# Designing a minibinder for the ascorbate-specific PTS system EIIA component

The target is the ascorbate-specific EIIA component of a phosphotransferase system (PTS) from Bacillaceae, possibly a single domain of it.

Target sequence: MKLNKEVIRVGQLASDWEEAVKQCGQLLIENGNVEARYVSAMVETVHTLGPYIVIAPGVALPHARPEDGVLQQGISVYILRKPVSFSSDKEAIVFIGLAAQNKVMHLNLMKAVAEVIGDSEQLVQLKKARTVREVQQLFDKESG

Starting minibinder, 74 residues: MKWYKRILKIIKKNMKEIPKNYLKKLKKKKFKNLKEEIELEKDFLEHYSFFFLLAIELKKKLKKKKKKKKKKKN

Predicted complex (target, then binder):
């Protein structure tokens, strides 16, 4: 999967998980993938159902429902310098925002995410990424 | 490869916790109308299906890696 530079930020700071999720979602807004209400829905879902978006050590996958304002499928990657806590045993330093219009698009995005976070060496490289290009290369390995 | 098993374990834990938290919210929340209840149910189903799909994809990749041990990739 090729990611443009507009959906990637590295070396960021956030005071808490809500700020990190909002900034991760803002990349999707600015790239035209989602409406602002989609990002509000991402945050509300964590408040309502808890921090289930933390699915790997240090990685969260913010997402909401397609009807909450998805315009085009896409992924954003927002990497912090310091992790933020969701709870005493859940924290994240990498935020991967997901927007999909339907189940087929969700599956395709899940495949791409699984390729990166499902490999421990690639996940370490993602957490330590200091440039946009390093993140792009991790997601683009299957295109070679 | 061990990494897929670690992520699958986390996903299974999350899939167990989502229904518990959903039920807690149902018991505590006094819904004023049916729309509020439907919206909570939609959020629950979206998150549960999300992790279910991710678990399926991780399992598929684990099976593909086992088969590739005996075949050259061209």

The site on the target includes a loop bearing Tyr52 and Ile55, a polar stretch around His63 and Arg65, and a helical surface from His106 to Gly118. All structures and binding outcomes here come from computer prediction, not from experiment.

The starting binder cannot be placed on the target with confidence. Each variant is built from, and compared with, the best design so far, called the baseline. Replacements are always in the binder.

## Threonine in place of Trp3, methionine in place of His47

Q: What happens with threonine at 3, in the first helix, and methionine at 47, in the second?

A: The modelled interface improves, and this variant becomes the baseline. Where there was no reliable pose, Thr3 now rests against target Gly118, and Met47 against target Leu49 and Tyr52. Flexible, nonpolar methionine plausibly suits that hydrophobic pair better than histidine, but neither replacement can be credited alone.

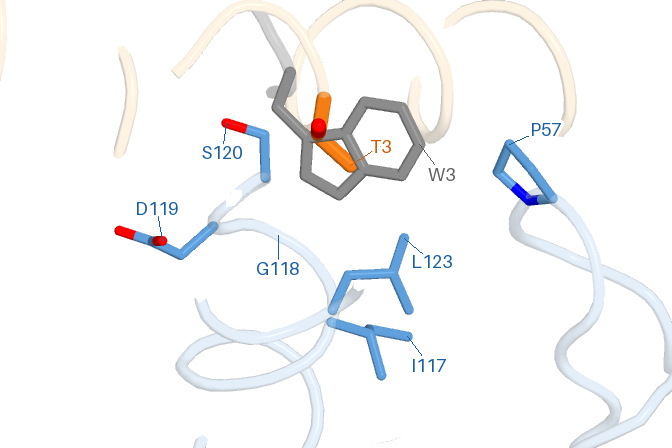
Threonine (orange) in place of Trp3 (gray), with target residues including Ile117, Gly118 and Ser120 in blue. Only one of the repeated predictions is pictured each time, with dashes for its possible hydrogen bonds; the text goes by what most predictions agree on, which may be fewer bonds.

## Isoleucine in place of Leu53

Q: Does exchanging Leu53 for its isomer matter?

A: Predicted affinity falls, so leucine stays. Leu53 only grazes target Leu107 and Met110. Isoleucine settles against Met110, while binder Lys25 loses contact with target Thr48. Branching next to the backbone may suit the helix less well, though the local contacts do not explain the decline.

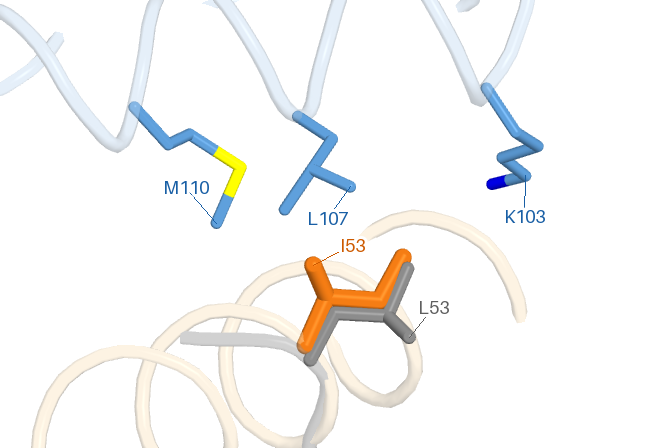
Isoleucine in place of Leu53, near target Lys103, Leu107 and Met110.

## Methionine in place of Phe51

Q: How does methionine compare with phenylalanine at 51?

A: The variant is predicted to bind better and is carried forward. Both side chains lie against target Tyr52 and Ile55. Elsewhere, binder Ile7 reaches target Ile55, and binder Glu17 gains a hydrogen bond to target Tyr52. Trading a rigid ring for a pliable chain may let the first helix settle against this loop.

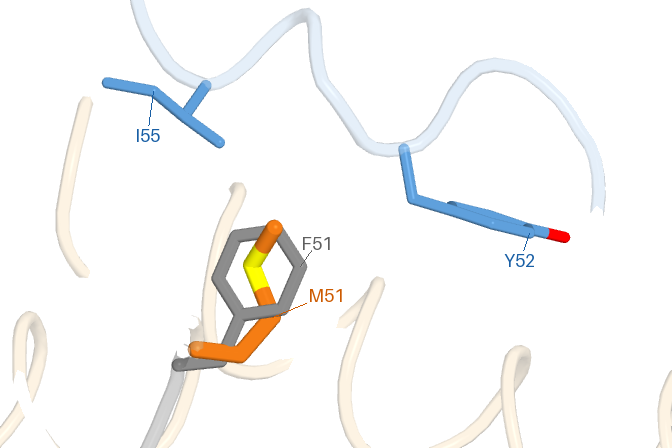
Methionine in place of Phe51, beside target Tyr52 and Ile55.

## Valine in place of Glu17, tryptophan in place of Met47

Q: What follows from valine at 17 together with tryptophan at 47?

A: The modelled interface deteriorates sharply, and both are dropped. In the baseline, Glu17 and Met47 touch target Tyr52, the glutamate also hydrogen bonding to it; the variant has no dependable pose. Valine cannot make that bond and tryptophan may crowd the loop, but their effects are not separated.

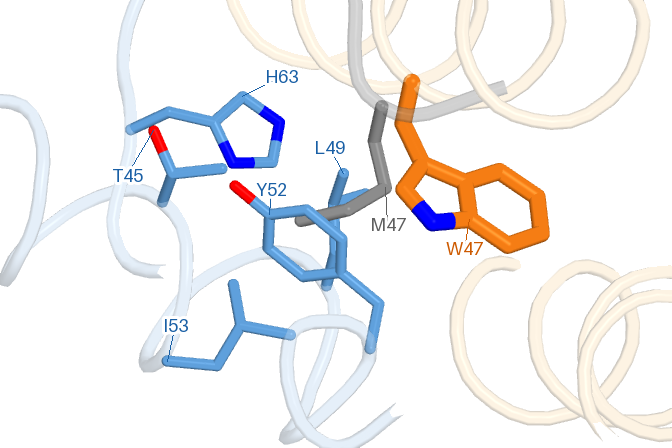
Tryptophan in place of Met47, with target Leu49, Tyr52 and His63.

## Glycine in place of Asn14

Q: What if glycine removes the side chain at 14?

A: Predicted binding is about the same, and the baseline stands. Asn14 leans on target Tyr52 and hydrogen bonds to target Lys90. Glycine merely brushes Tyr52, and binder Met51 leaves target Ile55. These contacts appear dispensable in this baseline.

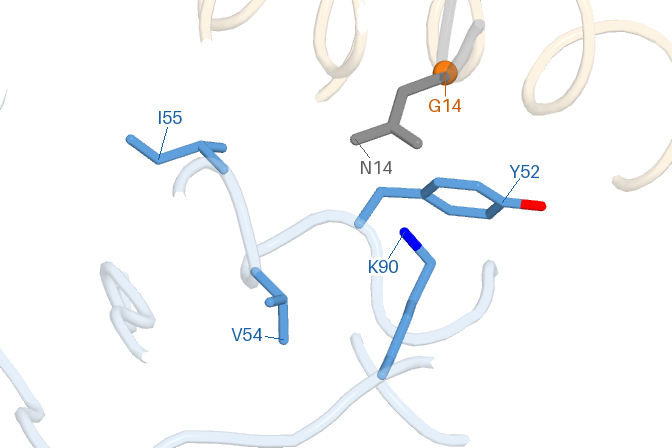
Glycine in place of Asn14, near target Tyr52, Val54, Ile55 and Lys90.

## Aspartate in place of Glu46

Q: Does a shorter acid, aspartate, change anything at 46?

A: The variant scores level with the baseline and is not kept. Either acid lies against target Arg65, preserving a negative charge beside a positive one. Among other shifts, binder Met47 trades target Tyr52 for His63, with no clear net effect.

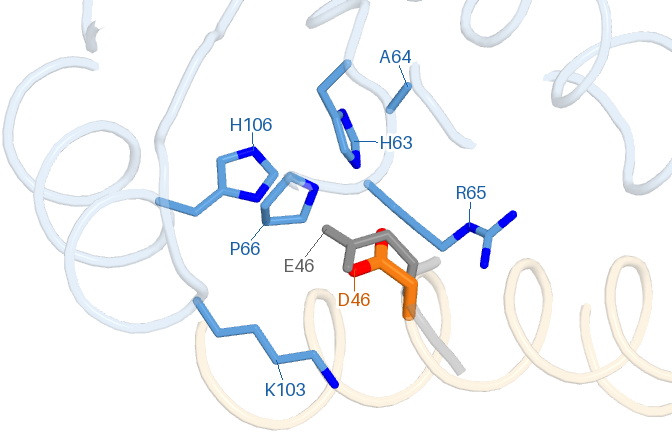
Aspartate in place of Glu46, near target His63, Arg65 and His106.

## Alanine in place of both Glu17 and Glu46

Q: How does the binder fare with alanine at 17 and 46?

A: Predicted affinity hardly moves, and the baseline is unchanged. Ala17 still touches target Tyr52, without the hydrogen bond, and Ala46 still touches target Arg65. Binder Met47 leaves target Tyr52 for Leu49 and His63. Neither acid seems essential here.

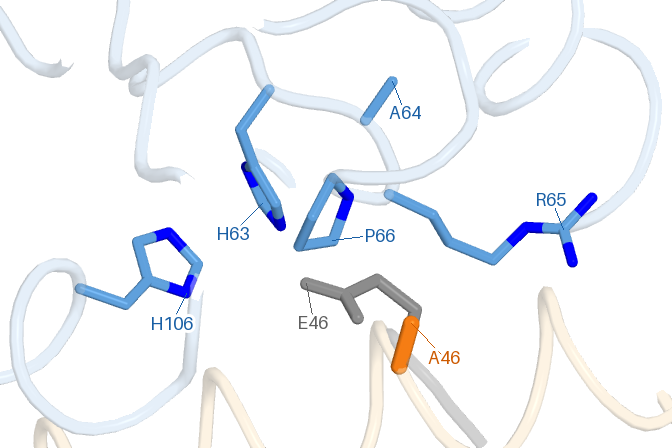
Alanine in place of Glu46, with target His63, Ala64 and Arg65.

## Serine in place of Phe50

Q: What does a small, polar serine do at 50?

A: It scores above the baseline and is adopted. Phe50 contacts target Leu61, His63, Leu98, His106 and Met110. Serine gives up most of that packing but hydrogen bonds to both histidines, which suggests that they prefer a polar partner.

Farther along, binder Leu58 meets target Ala114, and binder Lys65 forms a salt bridge with target Asp119. Binder Thr3, Ile7 and Glu17 each lose an interaction, so the gain may also reflect a wider adjustment.

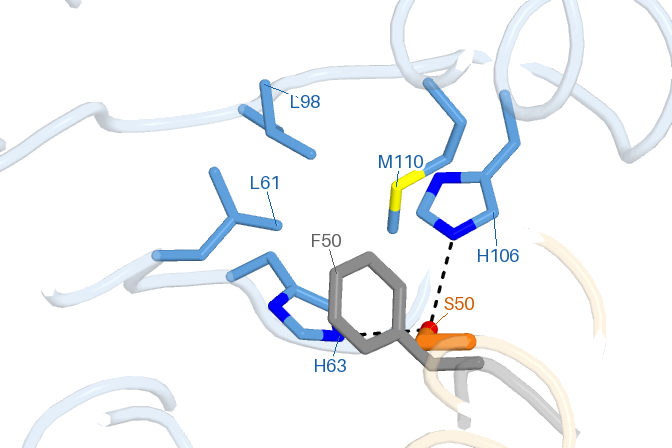
Serine in place of Phe50, among target Leu61, His63, Leu98, His106 and Met110.

## Glutamate in place of Leu54, valine in place of Glu57

Q: What comes of glutamate at 54 and valine at 57?

A: Predicted affinity falls steeply, and the pair is discarded. Leu54 sits against target Ile55, Met110 and Ala114, and Glu57 against target Leu107 and Lys111. In the variant the binder shifts, and neither new residue holds a lasting contact. A charge facing a hydrophobic patch is a likely cause, although valine may contribute.

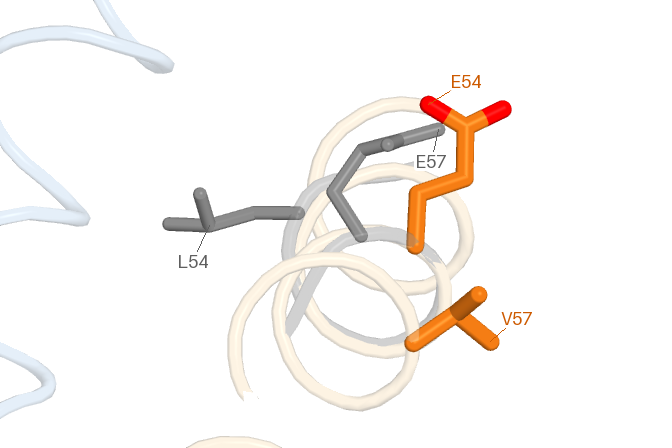
Glutamate in place of Leu54 and valine in place of Glu57, with the old binder laid onto the new pose.

## Arginine in place of Lys20

Q: Is arginine any different from lysine at 20?

A: The modelled interface is about as good as before, and lysine remains. Neither side chain consistently reaches the target. The salt bridge from binder Lys65 to target Asp119 disappears at little apparent cost.

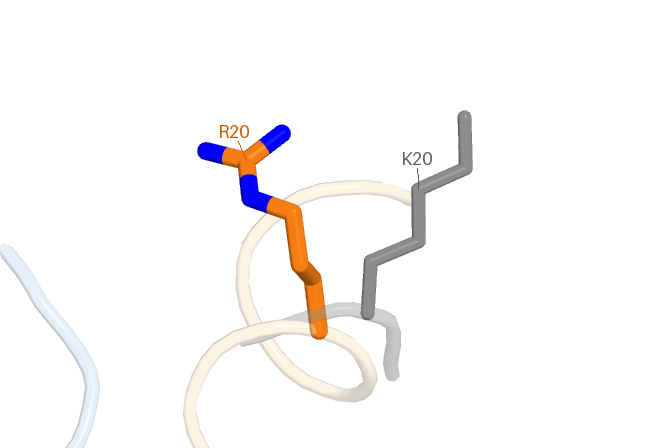
Arginine in place of Lys20, with no target residue near enough to draw.

## Proline in place of Ile11

Q: How does the first helix respond to proline at 11?

A: The variant is predicted to bind far worse and is set aside. Ile11 only skims target Ile55; with proline, that contact goes and the binder docks differently. Proline lacks the backbone NH needed for helical hydrogen bonding, so a distorted helix probably matters more than the lost contact.

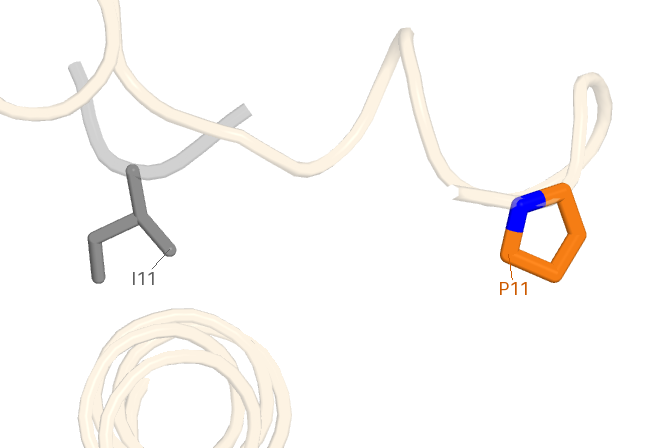
Proline in place of Ile11, with the old binder superimposed on the new pose.

## Arginine in place of Asn14

Q: What is the effect of arginine at 14?

A: This variant scores far below the baseline, so asparagine stays. Asn14 hydrogen bonds to target Lys90 and to the backbone of target Tyr52 and Val54. Of those bonds, arginine keeps only the one to Val54, and it brings a positive charge beside Lys90. Since glycine was tolerated in an earlier baseline, repulsion or bulk is a likelier explanation than lost bonds alone.

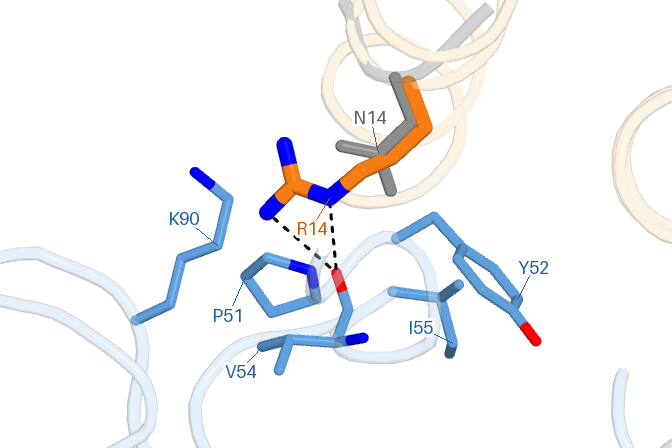
Arginine in place of Asn14, beside target Tyr52, Val54 and Lys90.

## Valine in place of Leu58

Q: Does shortening Leu58 to valine make a difference?

A: There is little change in predicted affinity, and leucine is retained. Valine loses leucine's contact with target Ala114. However, binder Tyr4 hydrogen bonds to that residue's backbone and binder Thr3 meets target Gly118, perhaps compensating.

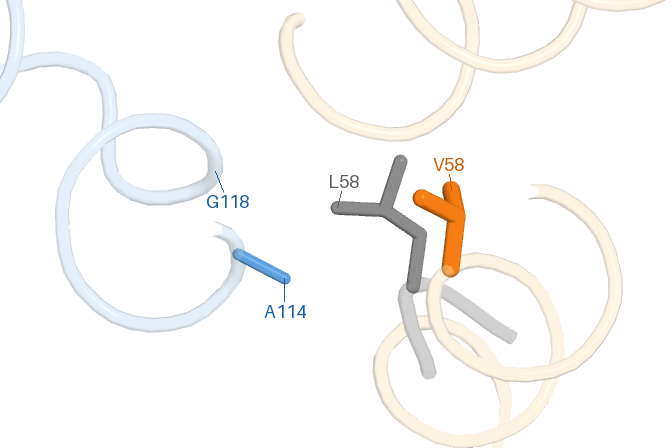
Valine in place of Leu58, near target Ala114 and Gly118.

## Aspartate in place of Glu57

Q: How does aspartate perform at 57?

A: It roughly matches the baseline and is not carried forward. Glu57 lies along target Leu107 and Lys111, whereas aspartate leaves Leu107 and forms a salt bridge with Lys111. Elsewhere, binder Tyr4 gains a hydrogen bond to target Glu115, while binder Ser50 loses target His63 and binder Leu54 loses target Ile55. Gains and losses may cancel.

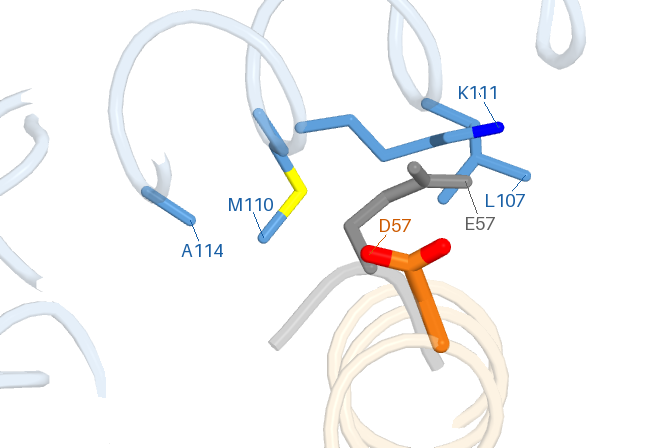
Aspartate in place of Glu57, with target Leu107, Met110, Lys111 and Ala114.

## Valine in place of Ile7, asparagine in place of Lys25, alanine in place of Glu46

Q: What do valine at 7, asparagine at 25 and alanine at 46 do together?

A: Predicted affinity rises, and all three enter the baseline. Val7 keeps isoleucine's contacts with target Ala56 and Ile117, and Ala46 stays against target Arg65. Lys25 scarcely reaches target His47 and Thr48, whereas Asn25 rests on Thr48 and hydrogen bonds to its backbone. Binder Ile18 also gains target Leu49, and binder Leu54 gains target Ile117. The new hydrogen bond may help, but no variant isolates it.

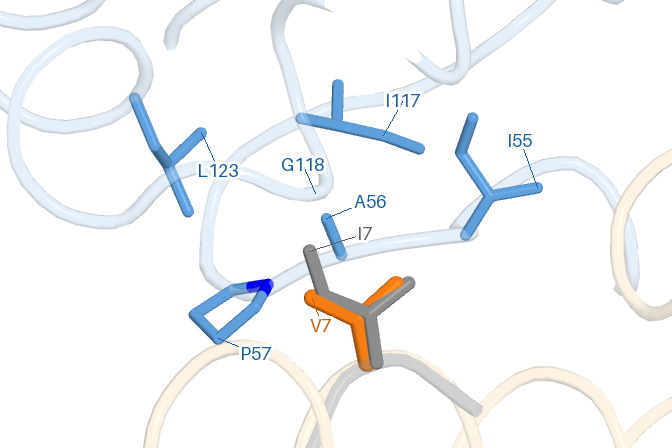
Valine in place of Ile7, near target Ile55, Ala56, Pro57 and Ile117.

## Proline in place of Ile11, glutamate in place of Lys13

Q: What happens when proline at 11 accompanies glutamate at 13?

A: The modelled interface deteriorates greatly, and neither is kept. In the baseline, Ile11 touches target Ile55 and Lys13 forms a salt bridge with target Asp89; the variant cannot be docked reliably. Glutamate could repel Asp89, but proline alone was already very damaging, so the cost of the charge reversal is unknown.

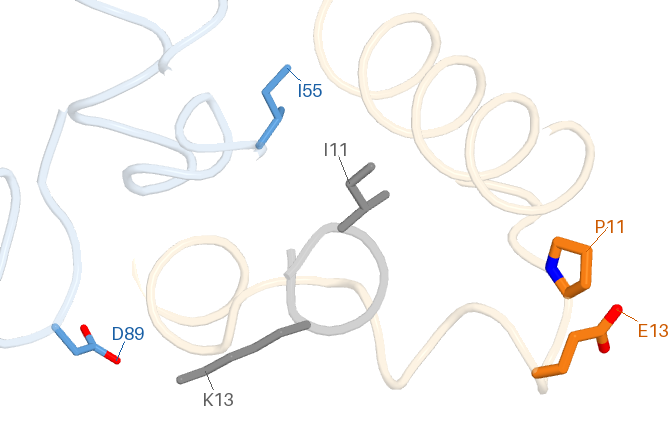
Proline in place of Ile11 and glutamate in place of Lys13, laid onto the earlier pose beside target Ile55 and Asp89.

## Aspartate in place of Ile18

Q: What does a charged aspartate do at 18?

A: The binder is predicted to bind much worse, and isoleucine stays. Ile18 spans target Leu49 and Tyr52, while aspartate touches only Tyr52. Binder Asn21 also loses its hydrogen bond to the backbone of target Leu49. Despite new packing elsewhere, an acid probably pays heavily for shedding water beside this hydrophobic surface.

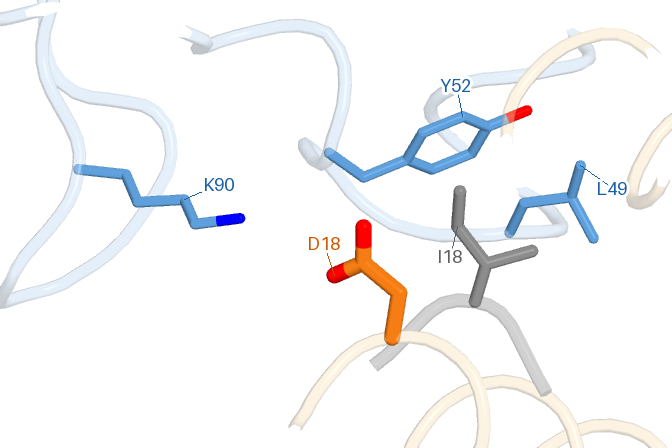
Aspartate in place of Ile18, with target Leu49, Tyr52 and Lys90.

## Alanine in place of Ile18

Q: What does a small, neutral alanine do at 18?

A: Predicted affinity falls, though less than with aspartate, and the baseline holds. Alanine likewise keeps target Tyr52 and loses Leu49, while binder Val7, Asn21 and Asn25 each lose some packing. Together, the two variants suggest that removing hydrophobic bulk here is costly and that adding a negative charge costs more.

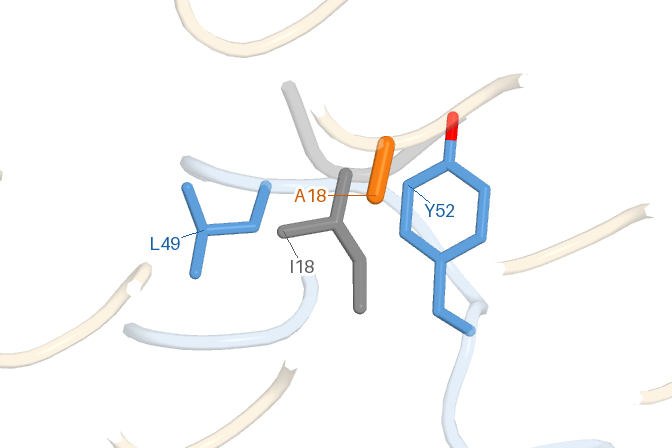
Alanine in place of Ile18, with target Leu49, Tyr52 and Lys90.

## The best design

The overall best carries threonine in place of Trp3, valine in place of Ile7, asparagine in place of Lys25, alanine in place of Glu46, serine in place of Phe50, and methionine in place of both His47 and Phe51. It scores far above the start, and its interface is predicted with confidence.

Final sequence: MKTYKRVLKIIKKNMKEIPKNYLKNLKKKKFKNLKEEIELEKDFLAMYSSMFLLAIELKKKLKKKKKKKKKKKN

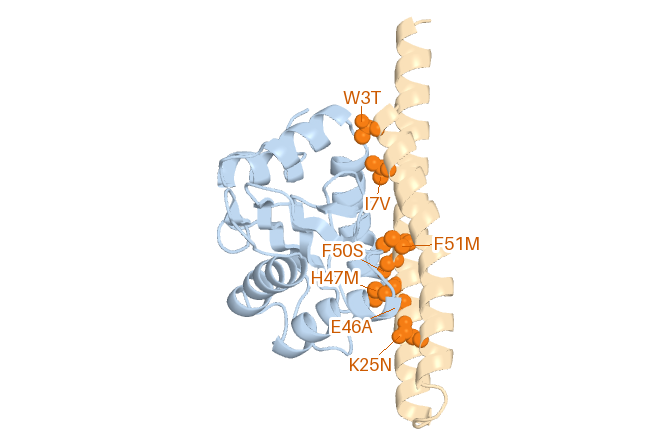
The final complex, with the target pale blue, the binder pale orange and side chains that differ from the start as orange spheres.

## What this target wants from a binder

The predictions favor two helices presenting a nonpolar face. Binder Ile18 and Met47 cover target Leu49 and Tyr52, with the clearest evidence for a sizeable hydrophobic side chain at 18. Binder Ile10, Ile11, Met51 and Leu54 gather around target Ile55, and Leu54 extends to target Met110, Ala114 and Ile117. Methionine is preferred to phenylalanine at 51, and leucine to isoleucine at 53.

Small polar side chains suit the target's hydrogen-bonding groups. Serine is favored over phenylalanine at 50, facing target His63 and His106, while binder Asn14 and Asn25 bond to the target's backbone. Salt bridges join binder Lys13, Lys61 and Lys65 to target acids, and binder Glu39 and Asp43 to target Arg65, although their individual value is not established. Binder positions 20, 46, 57 and 58 tolerate conservative replacements.

The predictions disfavor proline at 11, arginine at 14 beside target Lys90, and aspartate or alanine at 18. Tryptophan at 47 and glutamate at 54 also look risky, though each appears only alongside another replacement.